How does a binder grip a surface where greasy side chains lie right beside charged ones? It has to cover the hydrocarbon while leaving each charge a partner or access to water. That is the problem posed by this site, mostly strands and loops, on a phage ABA sandwich domain-containing protein from Paenibacillus.

Target sequence: MTLTREEIQGKKPGREMDALIAEKVLGWTDIRRVNPAVIHSFSADGNHANVGFSPVLYKHVPFPLYSTDISAAWEVVDKLRIAVTPQSIGAPEELSYMAEYENAPYVELKRVFAKTAPETICKCALLAVLNL

Starting nanobody (VHH): QVQLVESGGRLVQTGGSLRLSCAASGDTSRLNFMGWFRQAPGKEREFVAAIDLKLDSAYYADSVAGRFTISRDNAKNTVALQMNSLKPEDTAIYYCAANTNARNLFDPKYWGQGTQVTVSS

Co-folded model of the target and the binder:
């Protein structure tokens, strides 16, 4: 399935975005996504729902919450050197952060606004690695 | 130095449509964003819409998303705001605004004089 710029910009932070970041940006493999029809009675989809093969740990573990946890999102910033700019206090809540990526001549400027820094970082990263 | 001149504000009925234009002149090559803010009587000036002049990405306040469309014509340094499904709450003075080297969409350096939009019931 081929993602579009519009699909990425409209995507909510959460499990699907985290899996895309793990796979497309950070090289995780064997990504498992919980089928919505499958219900686990133990965790809230943490360790069992969001597992992949870590290229760093060389084992299957839960991937980080890149789109909601700033510490996890910073791994993405470090890898791609994404610039993150908080907007003025008076900005609309949904446009509170800007992120930018450019790697000329290979990747032209990507720029995105979103509500939180982790979300904005993740969206920018996906636009960058998919060249959208 | 950049000058911004708005046009197109007038009285319209609820449910109607209006198109505002903003022409930029002067040293426009360094503009990064152009957009629209509005100020209703007794209220603070608020963001309406903006367009990224390098990427053609458009951004909207939630209150106007889906009803307003911002667009531009690079050859004429003109930005337009198409306003559909107008409501009395859209009544305001609409200001064109522009940014240069700022990475902050919501602190424009340049402002037009404003154009009045009035939406009657």
């Amino acid at each position: 399935m081929t993602l579009t710029r519009e699909e990425i910009q409209g995507k909510k932070p959460g499990r699907e975005m985290d899996a895309l970041i793990a796979e497309k940006v950070l090289g995780w493999t064997d990504i498992r996504r919980v089928n919505p029809a499958v219900i686990h009675s133990f965790s809230a989809d943490g360790n069992h729902a969001n597992v992949g093969f870590s290229p760093v740990l060389y084992k299957h573990v839960p991937f980080p919450l890149y789109s909601t946890d700033i510490s996890a999102a910073w791994e993405v910033v470090d890898k791609l050197r994404i610039a993150v700019t908080p907007q003025s206090i008076g900005a609309p809540e949904e446009l509170s952060y800007m992120a930018e990526y450019e790697n000329a001549p290979y990747v032209e400027l990507k720029r995105v606004f979103a509500k939180t820094a982790p979300e904005t970082i993740c969206k920018c990263a996906l636009l960058a690695v998919l060249n959208l | 130095q950049v000058q911004l001149v708005e046009s197109g504000g007038r009285l319209v009925q609820t449910g109607g449509s209006l198109r505002l234009s903003c022409a930029a002149s002067g040293d426009t090559s360094r503009l990064n964003f152009m957009g629209w803010f509005r100020q209703a009587p007794g209220k603070e000036r608020e963001f309406v819409a903006a367009i990224d002049l390098k990427l053609d990405s458009a951004y909207y306040a939630d209150s106007v998303a889906g009803r307003f469309t911002i667009s531009r014509d690079n050859a004429k340094n003109t930005v337009a705001l198409q306003m559909n499904s107008l409501k009395p709450e859209d009544t305001a003075i609409y200001y064109c605004a522009a940014n240069t080297n700022a990475r902050n969409l919501f602190d424009p350096k340049y402002w037009g004089q404003g154009t009045q939009v009035t939406v009657s019931s």

The structures here are computed, and every effect on binding comes from calculation rather than experiment. Numbering runs sequentially along each chain, not by an antibody scheme. Residues are the nanobody's unless marked as the target's, and the starting design is the first running best.

Q: What does p.Asp107Glu do in CDR3?

A: Predicted affinity is essentially unchanged, so the mutation is dropped. The longer acid rests against target Ser88, which aspartate only grazes. Ala102 and Phe106 gain contacts, but Arg103 loses several, including its salt bridge to target Glu100, so the changes may cancel.

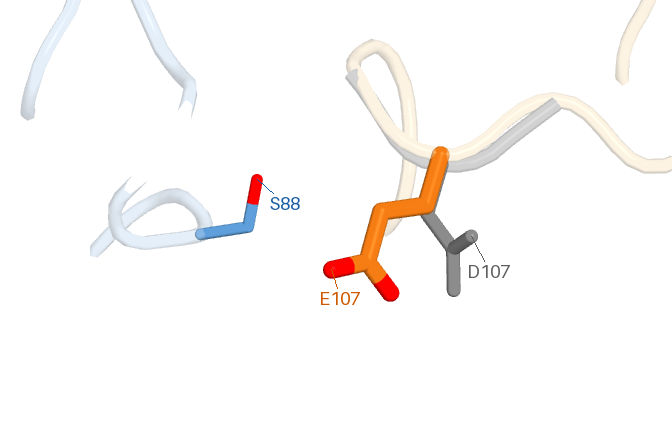
The p.Asp107Glu mutation beside target Ser88, with the old side chain gray, the new one orange and the target's residue blue. Throughout, dashed lines are the polar contacts of just the one model drawn; some don't hold up in repeat predictions, and the text doesn't count them.

Q: What if p.Asp107Glu comes with p.Phe33Leu and p.Asp52Gln?

A: Predicted affinity decreases sharply, and the complex cannot be modelled reliably. In the running best, Phe33 in CDR1 meets target Phe113, and Asp52 in CDR2 pairs with target Arg111. Removing both ring and charge plausibly undermines the hold on that strand.

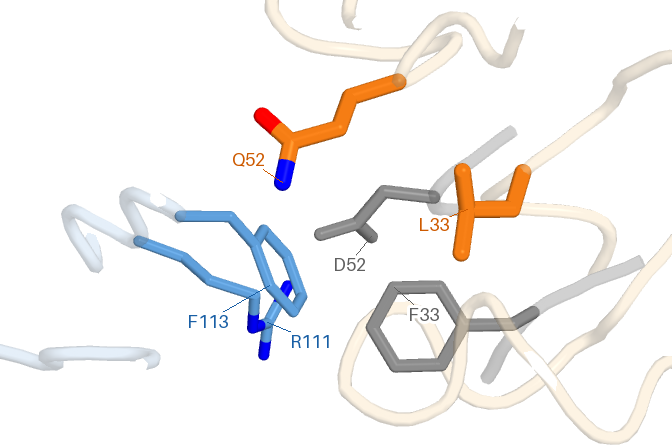
The p.Asp52Gln and p.Phe33Leu mutations with target Arg111 and Phe113.

Q: How do p.Tyr59Phe, p.Arg103Thr and p.Phe106Glu fare?

A: They are predicted to diminish binding greatly, leaving no trustworthy placement. Threonine cannot replace Arg103's salt bridge, and glutamate puts charge where Phe106 covers target Ala91, Pro92 and Leu95. Position 59, originally against target Leu95 and Phe113, loses only a hydroxyl.

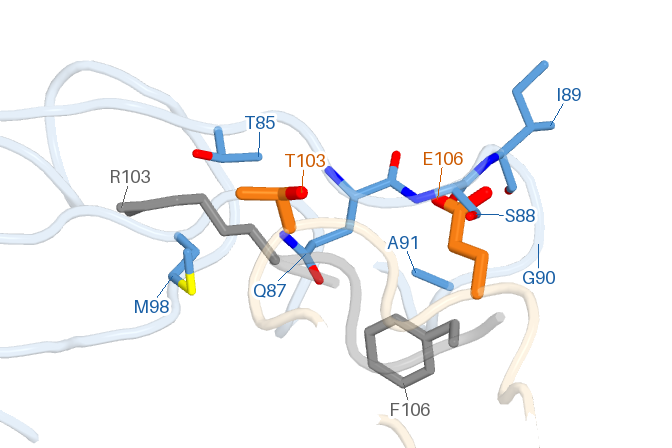
The p.Phe106Glu and p.Arg103Thr mutations, laid onto the earlier pose, near target Gln87, Ala91 and Met98.

Q: And p.Leu55Arg, p.Arg103Gly and p.Phe106Tyr?

A: Expected affinity decreases steeply, with no dependable structure to inspect. Leu55 lies against target Leu109 and Arg111, where another positive charge may be repelled. Glycine also deletes the Arg103 side chain, so the tyrosine's share is unknown.

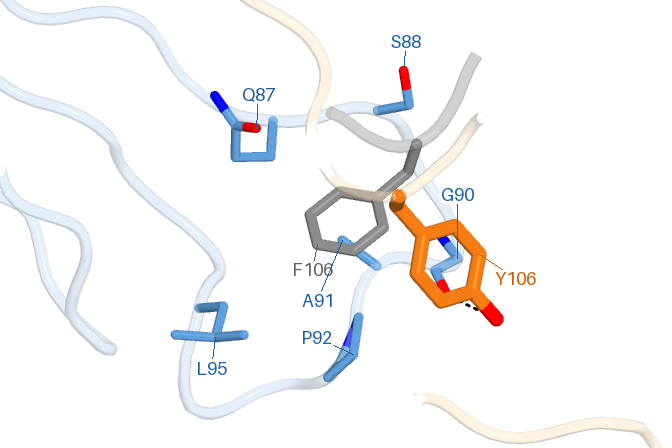
The p.Phe106Tyr mutation among target Gln87, Ser88, Pro92 and Leu95.

Q: What comes of p.Leu105Met in CDR3?

A: It is predicted to boost binding, and this design becomes the running best. Both residues touch target Phe113 and hydrogen bond to target Gln87 through their backbone. Flexible methionine may fit the ring better, though the contacts show no gain, and Leu55 even loses target Leu109.

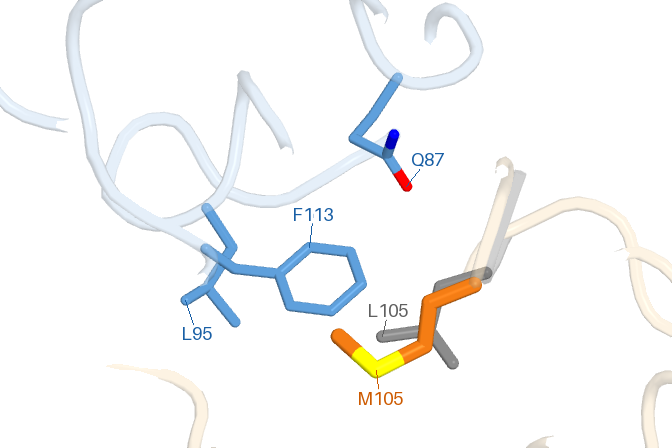
The p.Leu105Met mutation with target Gln87, Leu95 and Phe113.

Q: What happens with p.Phe33Gln, p.Arg103Gln and p.Phe106Tyr?

A: Predicted affinity decreases. Gln33 gives up the ring's contacts with target Arg111 and Phe113, while Gln103 keeps target Met98 but loses the salt bridge and backbone hydrogen bond. Tyr106 trades target Leu95 for hydrogen bonds to target Ser88. These bonds, and new polar contacts from Tyr59 and Asp62, apparently fail to compensate.

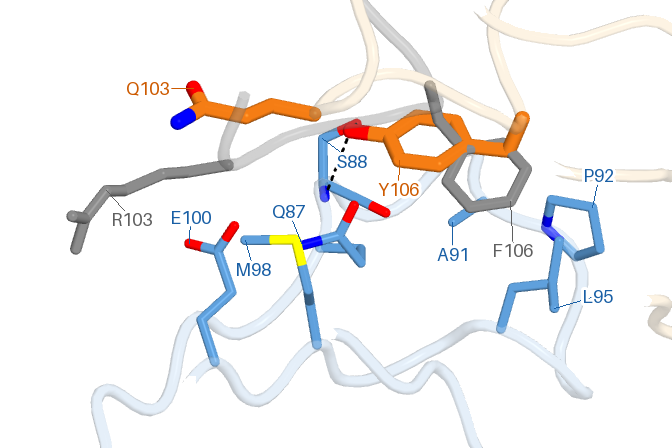
The p.Phe106Tyr and p.Arg103Gln mutations with target Ser88, Leu95, Met98 and Glu100.

Q: How does p.Asn99Thr in CDR3 compare?

A: Predicted affinity increases, and Thr99 joins Met105 in the running best. Neither asparagine nor threonine makes lasting contact with the target, so contacts do not explain this. An effect on the loop's shape is one possibility.

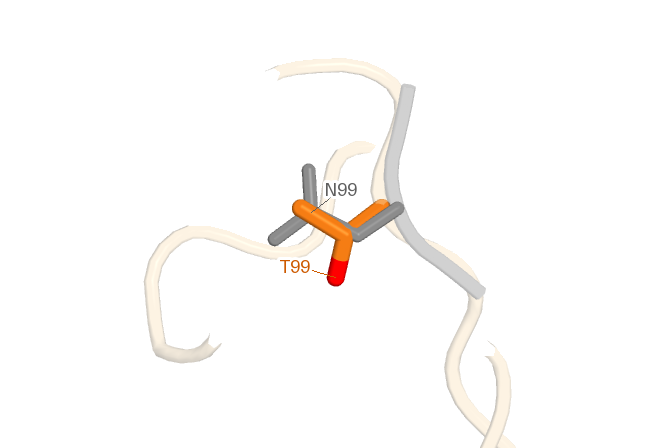
The p.Asn99Thr mutation, with no target residue close enough to draw.

Q: What about p.Phe33Glu, p.Asp52Tyr and p.Ser57Thr?

A: Computed affinity decreases greatly, and no convincing complex emerges. An acid replaces the ring beside target Phe113, and a bulky ring replaces the acid paired with target Arg111. Either seems a likelier cause than the modest change at Ser57, which only skims target Arg5 and Gln9.

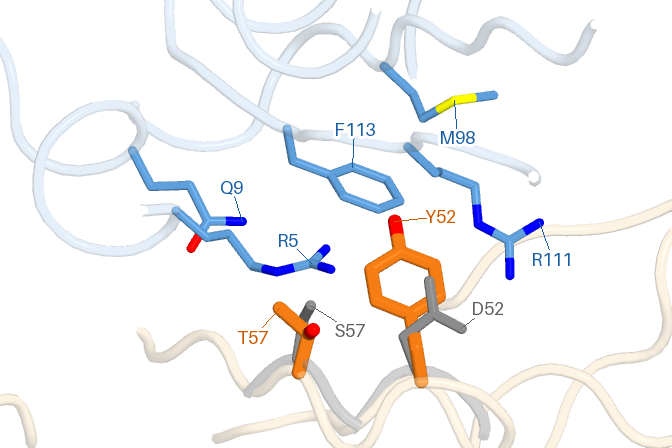
The p.Asp52Tyr and p.Ser57Thr mutations, laid onto the earlier pose, near target Arg5, Gln9 and Arg111.

Q: What is the effect of p.Asp52Glu?

A: This design is predicted to diminish binding. The salt bridge to target Arg111 survives, but Phe33 and Leu55 lose contact with that arginine, Leu55 meeting target Leu109 instead. The extra methylene may disturb its neighbours, suggesting that length matters here.

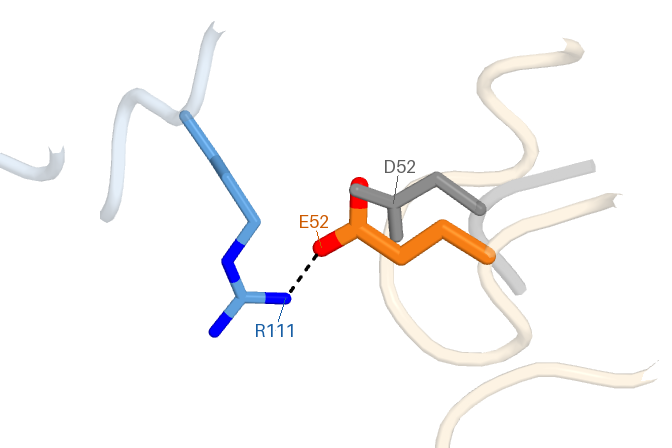
The p.Asp52Glu mutation beside target Arg111.

Q: What does the reversion p.Met105Leu do with Thr99 present?

A: Predicted affinity decreases, so methionine stays. Leucine keeps the contacts with target Gln87 and Phe113, and Lys54 now reaches target Leu109. The preference for methionine thus holds in both backgrounds, perhaps through a subtle difference in shape.

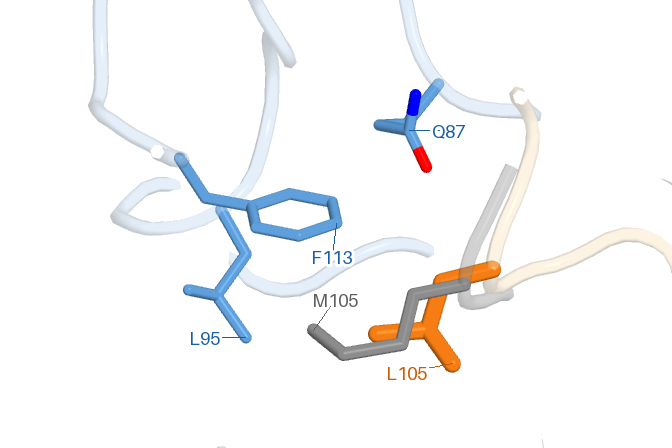
The p.Met105Leu mutation with target Gln87, Leu95 and Phe113.

Q: How does p.Phe33Leu fare alone?

A: It is predicted to diminish binding severely. Leucine loses target Arg111 and hardly reaches target Phe113. Tyr59 gains a hydrogen bond, but other contacts vanish, including Arg103's salt bridge. Hydrophobicity alone seems insufficient: a broad, flat ring may help seat the whole interface.

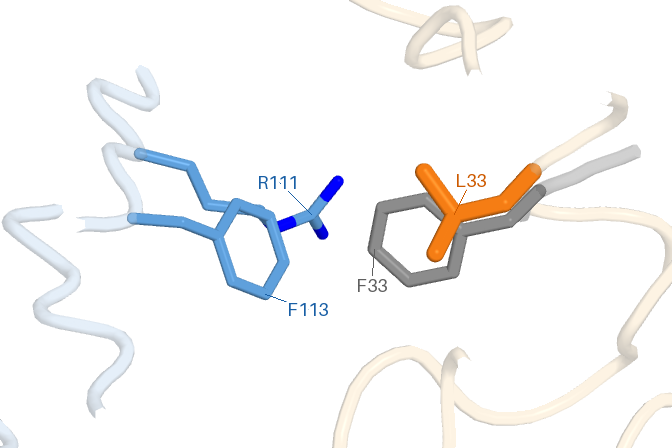
The p.Phe33Leu mutation with target Arg111 and Phe113.

Q: What follows from p.Asn104Ser in CDR3?

A: Expected affinity holds about level, and Asn104 stays. Serine hydrogen bonds to target Gln87 instead of target Ser88, while Met105 loses its backbone bond. New hydrogen bonds elsewhere, to target Arg111 and the backbone of target Phe113, may balance the account.

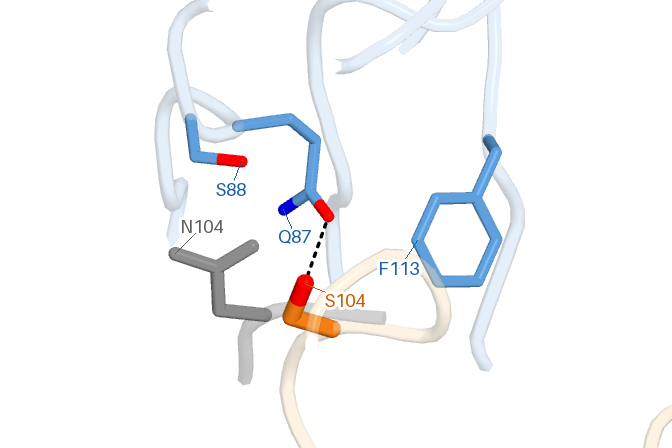
The p.Asn104Ser mutation with target Gln87, Ser88 and Phe113.

Q: What about p.Asn32Ala, p.Phe33Tyr and p.Ser57Asp?

A: Together they are predicted to boost binding, and all enter the running best. Asp57 turns a glancing contact with target Arg5, on a helix, into a salt bridge. Tyr33 keeps a ring against target Phe113, though positions 32 and 33 both let go of target Arg111. Lys54 and Leu55 gain target Leu109. The new charge pair is an appealing explanation, but no design isolates it.

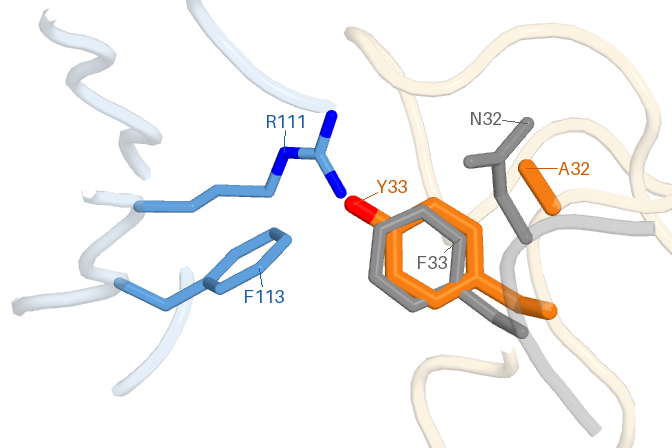
The p.Phe33Tyr and p.Asn32Ala mutations with target Arg111 and Phe113.

Q: What does p.Ala102Ile do in CDR3?

A: Modelled affinity decreases. Alanine just brushes target Met98 and Arg111, whereas isoleucine sits against the arginine. Its branched hydrocarbon may crowd a charged residue already paired with Asp52.

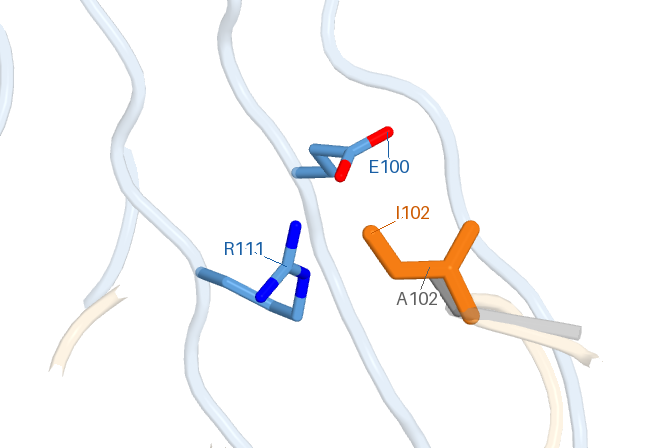
The p.Ala102Ile mutation near target Glu100 and Arg111.

Q: How do p.Tyr33Lys, p.Asp52Asn and p.Asp57Gly compare?

A: A large decrease in predicted affinity results, and the nanobody's placement becomes uncertain. Target Arg111 and Arg5 lose their acidic partners, and a positive charge replaces the ring at target Phe113. That probably suits this basic patch poorly.

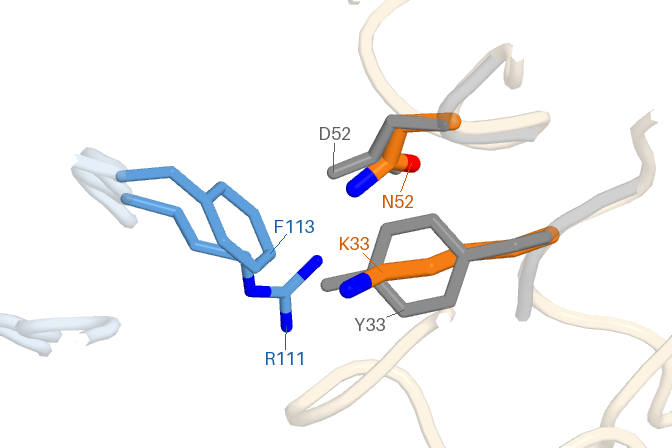
The p.Tyr33Lys and p.Asp52Asn mutations, laid onto the earlier pose, with target Arg111 and Phe113.

Q: And p.Thr28Ile in CDR1?

A: Predicted binding is about the same, and Thr28 is kept. Neither side chain engages the target consistently, which may be why swapping polar for greasy matters little.

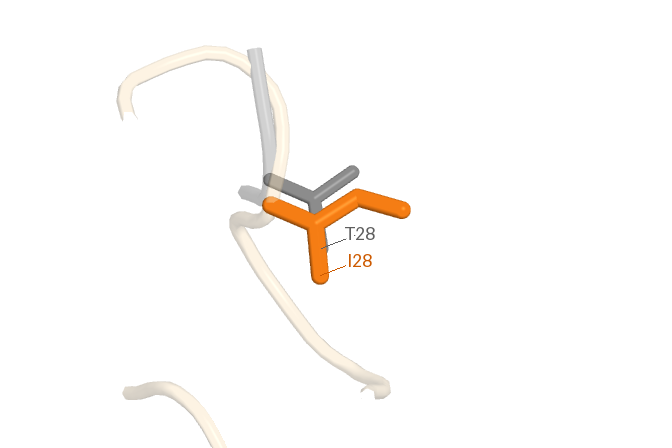
The p.Thr28Ile mutation, with no target residue near enough to show.

Q: What happens with p.Asp57Gly, p.Arg103Thr and p.Phe106Leu?

A: They are predicted to diminish binding sharply. The salt bridges to target Arg5 and Glu100 disappear, and Leu106 keeps target Ala91 and Pro92 but loses target Gln87 and Leu95. Asn104 and Met105 shed their hydrogen bonds too, suggesting that CDR3 loosens despite new contacts from Tyr33, Leu55 and Tyr59.

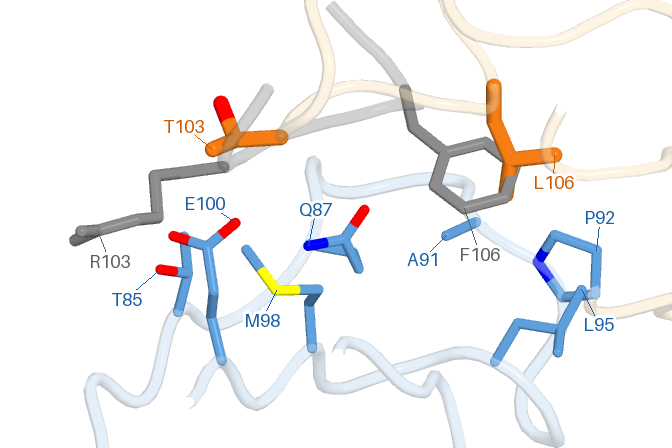
The p.Phe106Leu and p.Arg103Thr mutations with target Gln87, Pro92, Leu95, Met98 and Glu100.

The best design overall carries p.Asn32Ala, p.Phe33Tyr, p.Ser57Asp, p.Asn99Thr and p.Leu105Met. Its interface is modelled with confidence, and its predicted affinity is far above the starting design's.

Final sequence: QVQLVESGGRLVQTGGSLRLSCAASGDTSRLAYMGWFRQAPGKEREFVAAIDLKLDDAYYADSVAGRFTISRDNAKNTVALQMNSLKPEDTAIYYCAATTNARNMFDPKYWGQGTQVTVSS

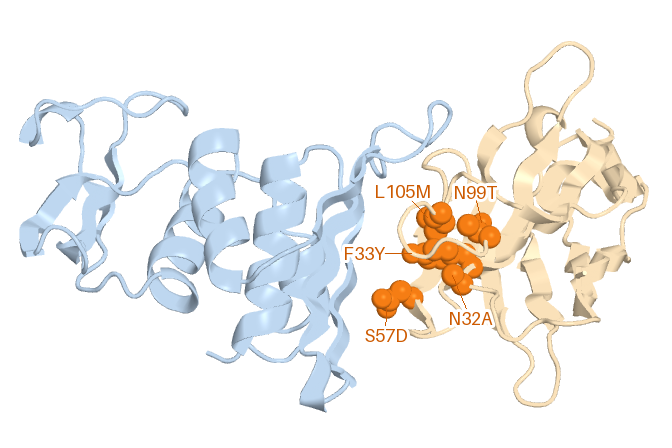
The final complex, target pale blue and nanobody pale orange, with side chains that differ from the start as orange spheres.

For this target, the predictions favor an aromatic ring at nanobody position 33 and methionine at 105, joining Tyr59 around target Phe113. Phe106 and framework Phe47 cover target Pro92 and Leu95, while CDR3 hydrogen bonds to target Gln87 and Ser88. Around that core, they favor matched charges: Asp52 for target Arg111, Asp57 for target Arg5 and Arg103 for target Glu100, though the last two are only ever changed alongside other positions. They also prefer a small residue at 102 and, away from direct contact, threonine at 99.

The changes they disfavor are replacing the ring at 33 with leucine, lengthening the acid at 52, adding bulk at 102, and combinations that strip away salt bridges or put charges where aromatic rings cover the target's hydrophobic surface.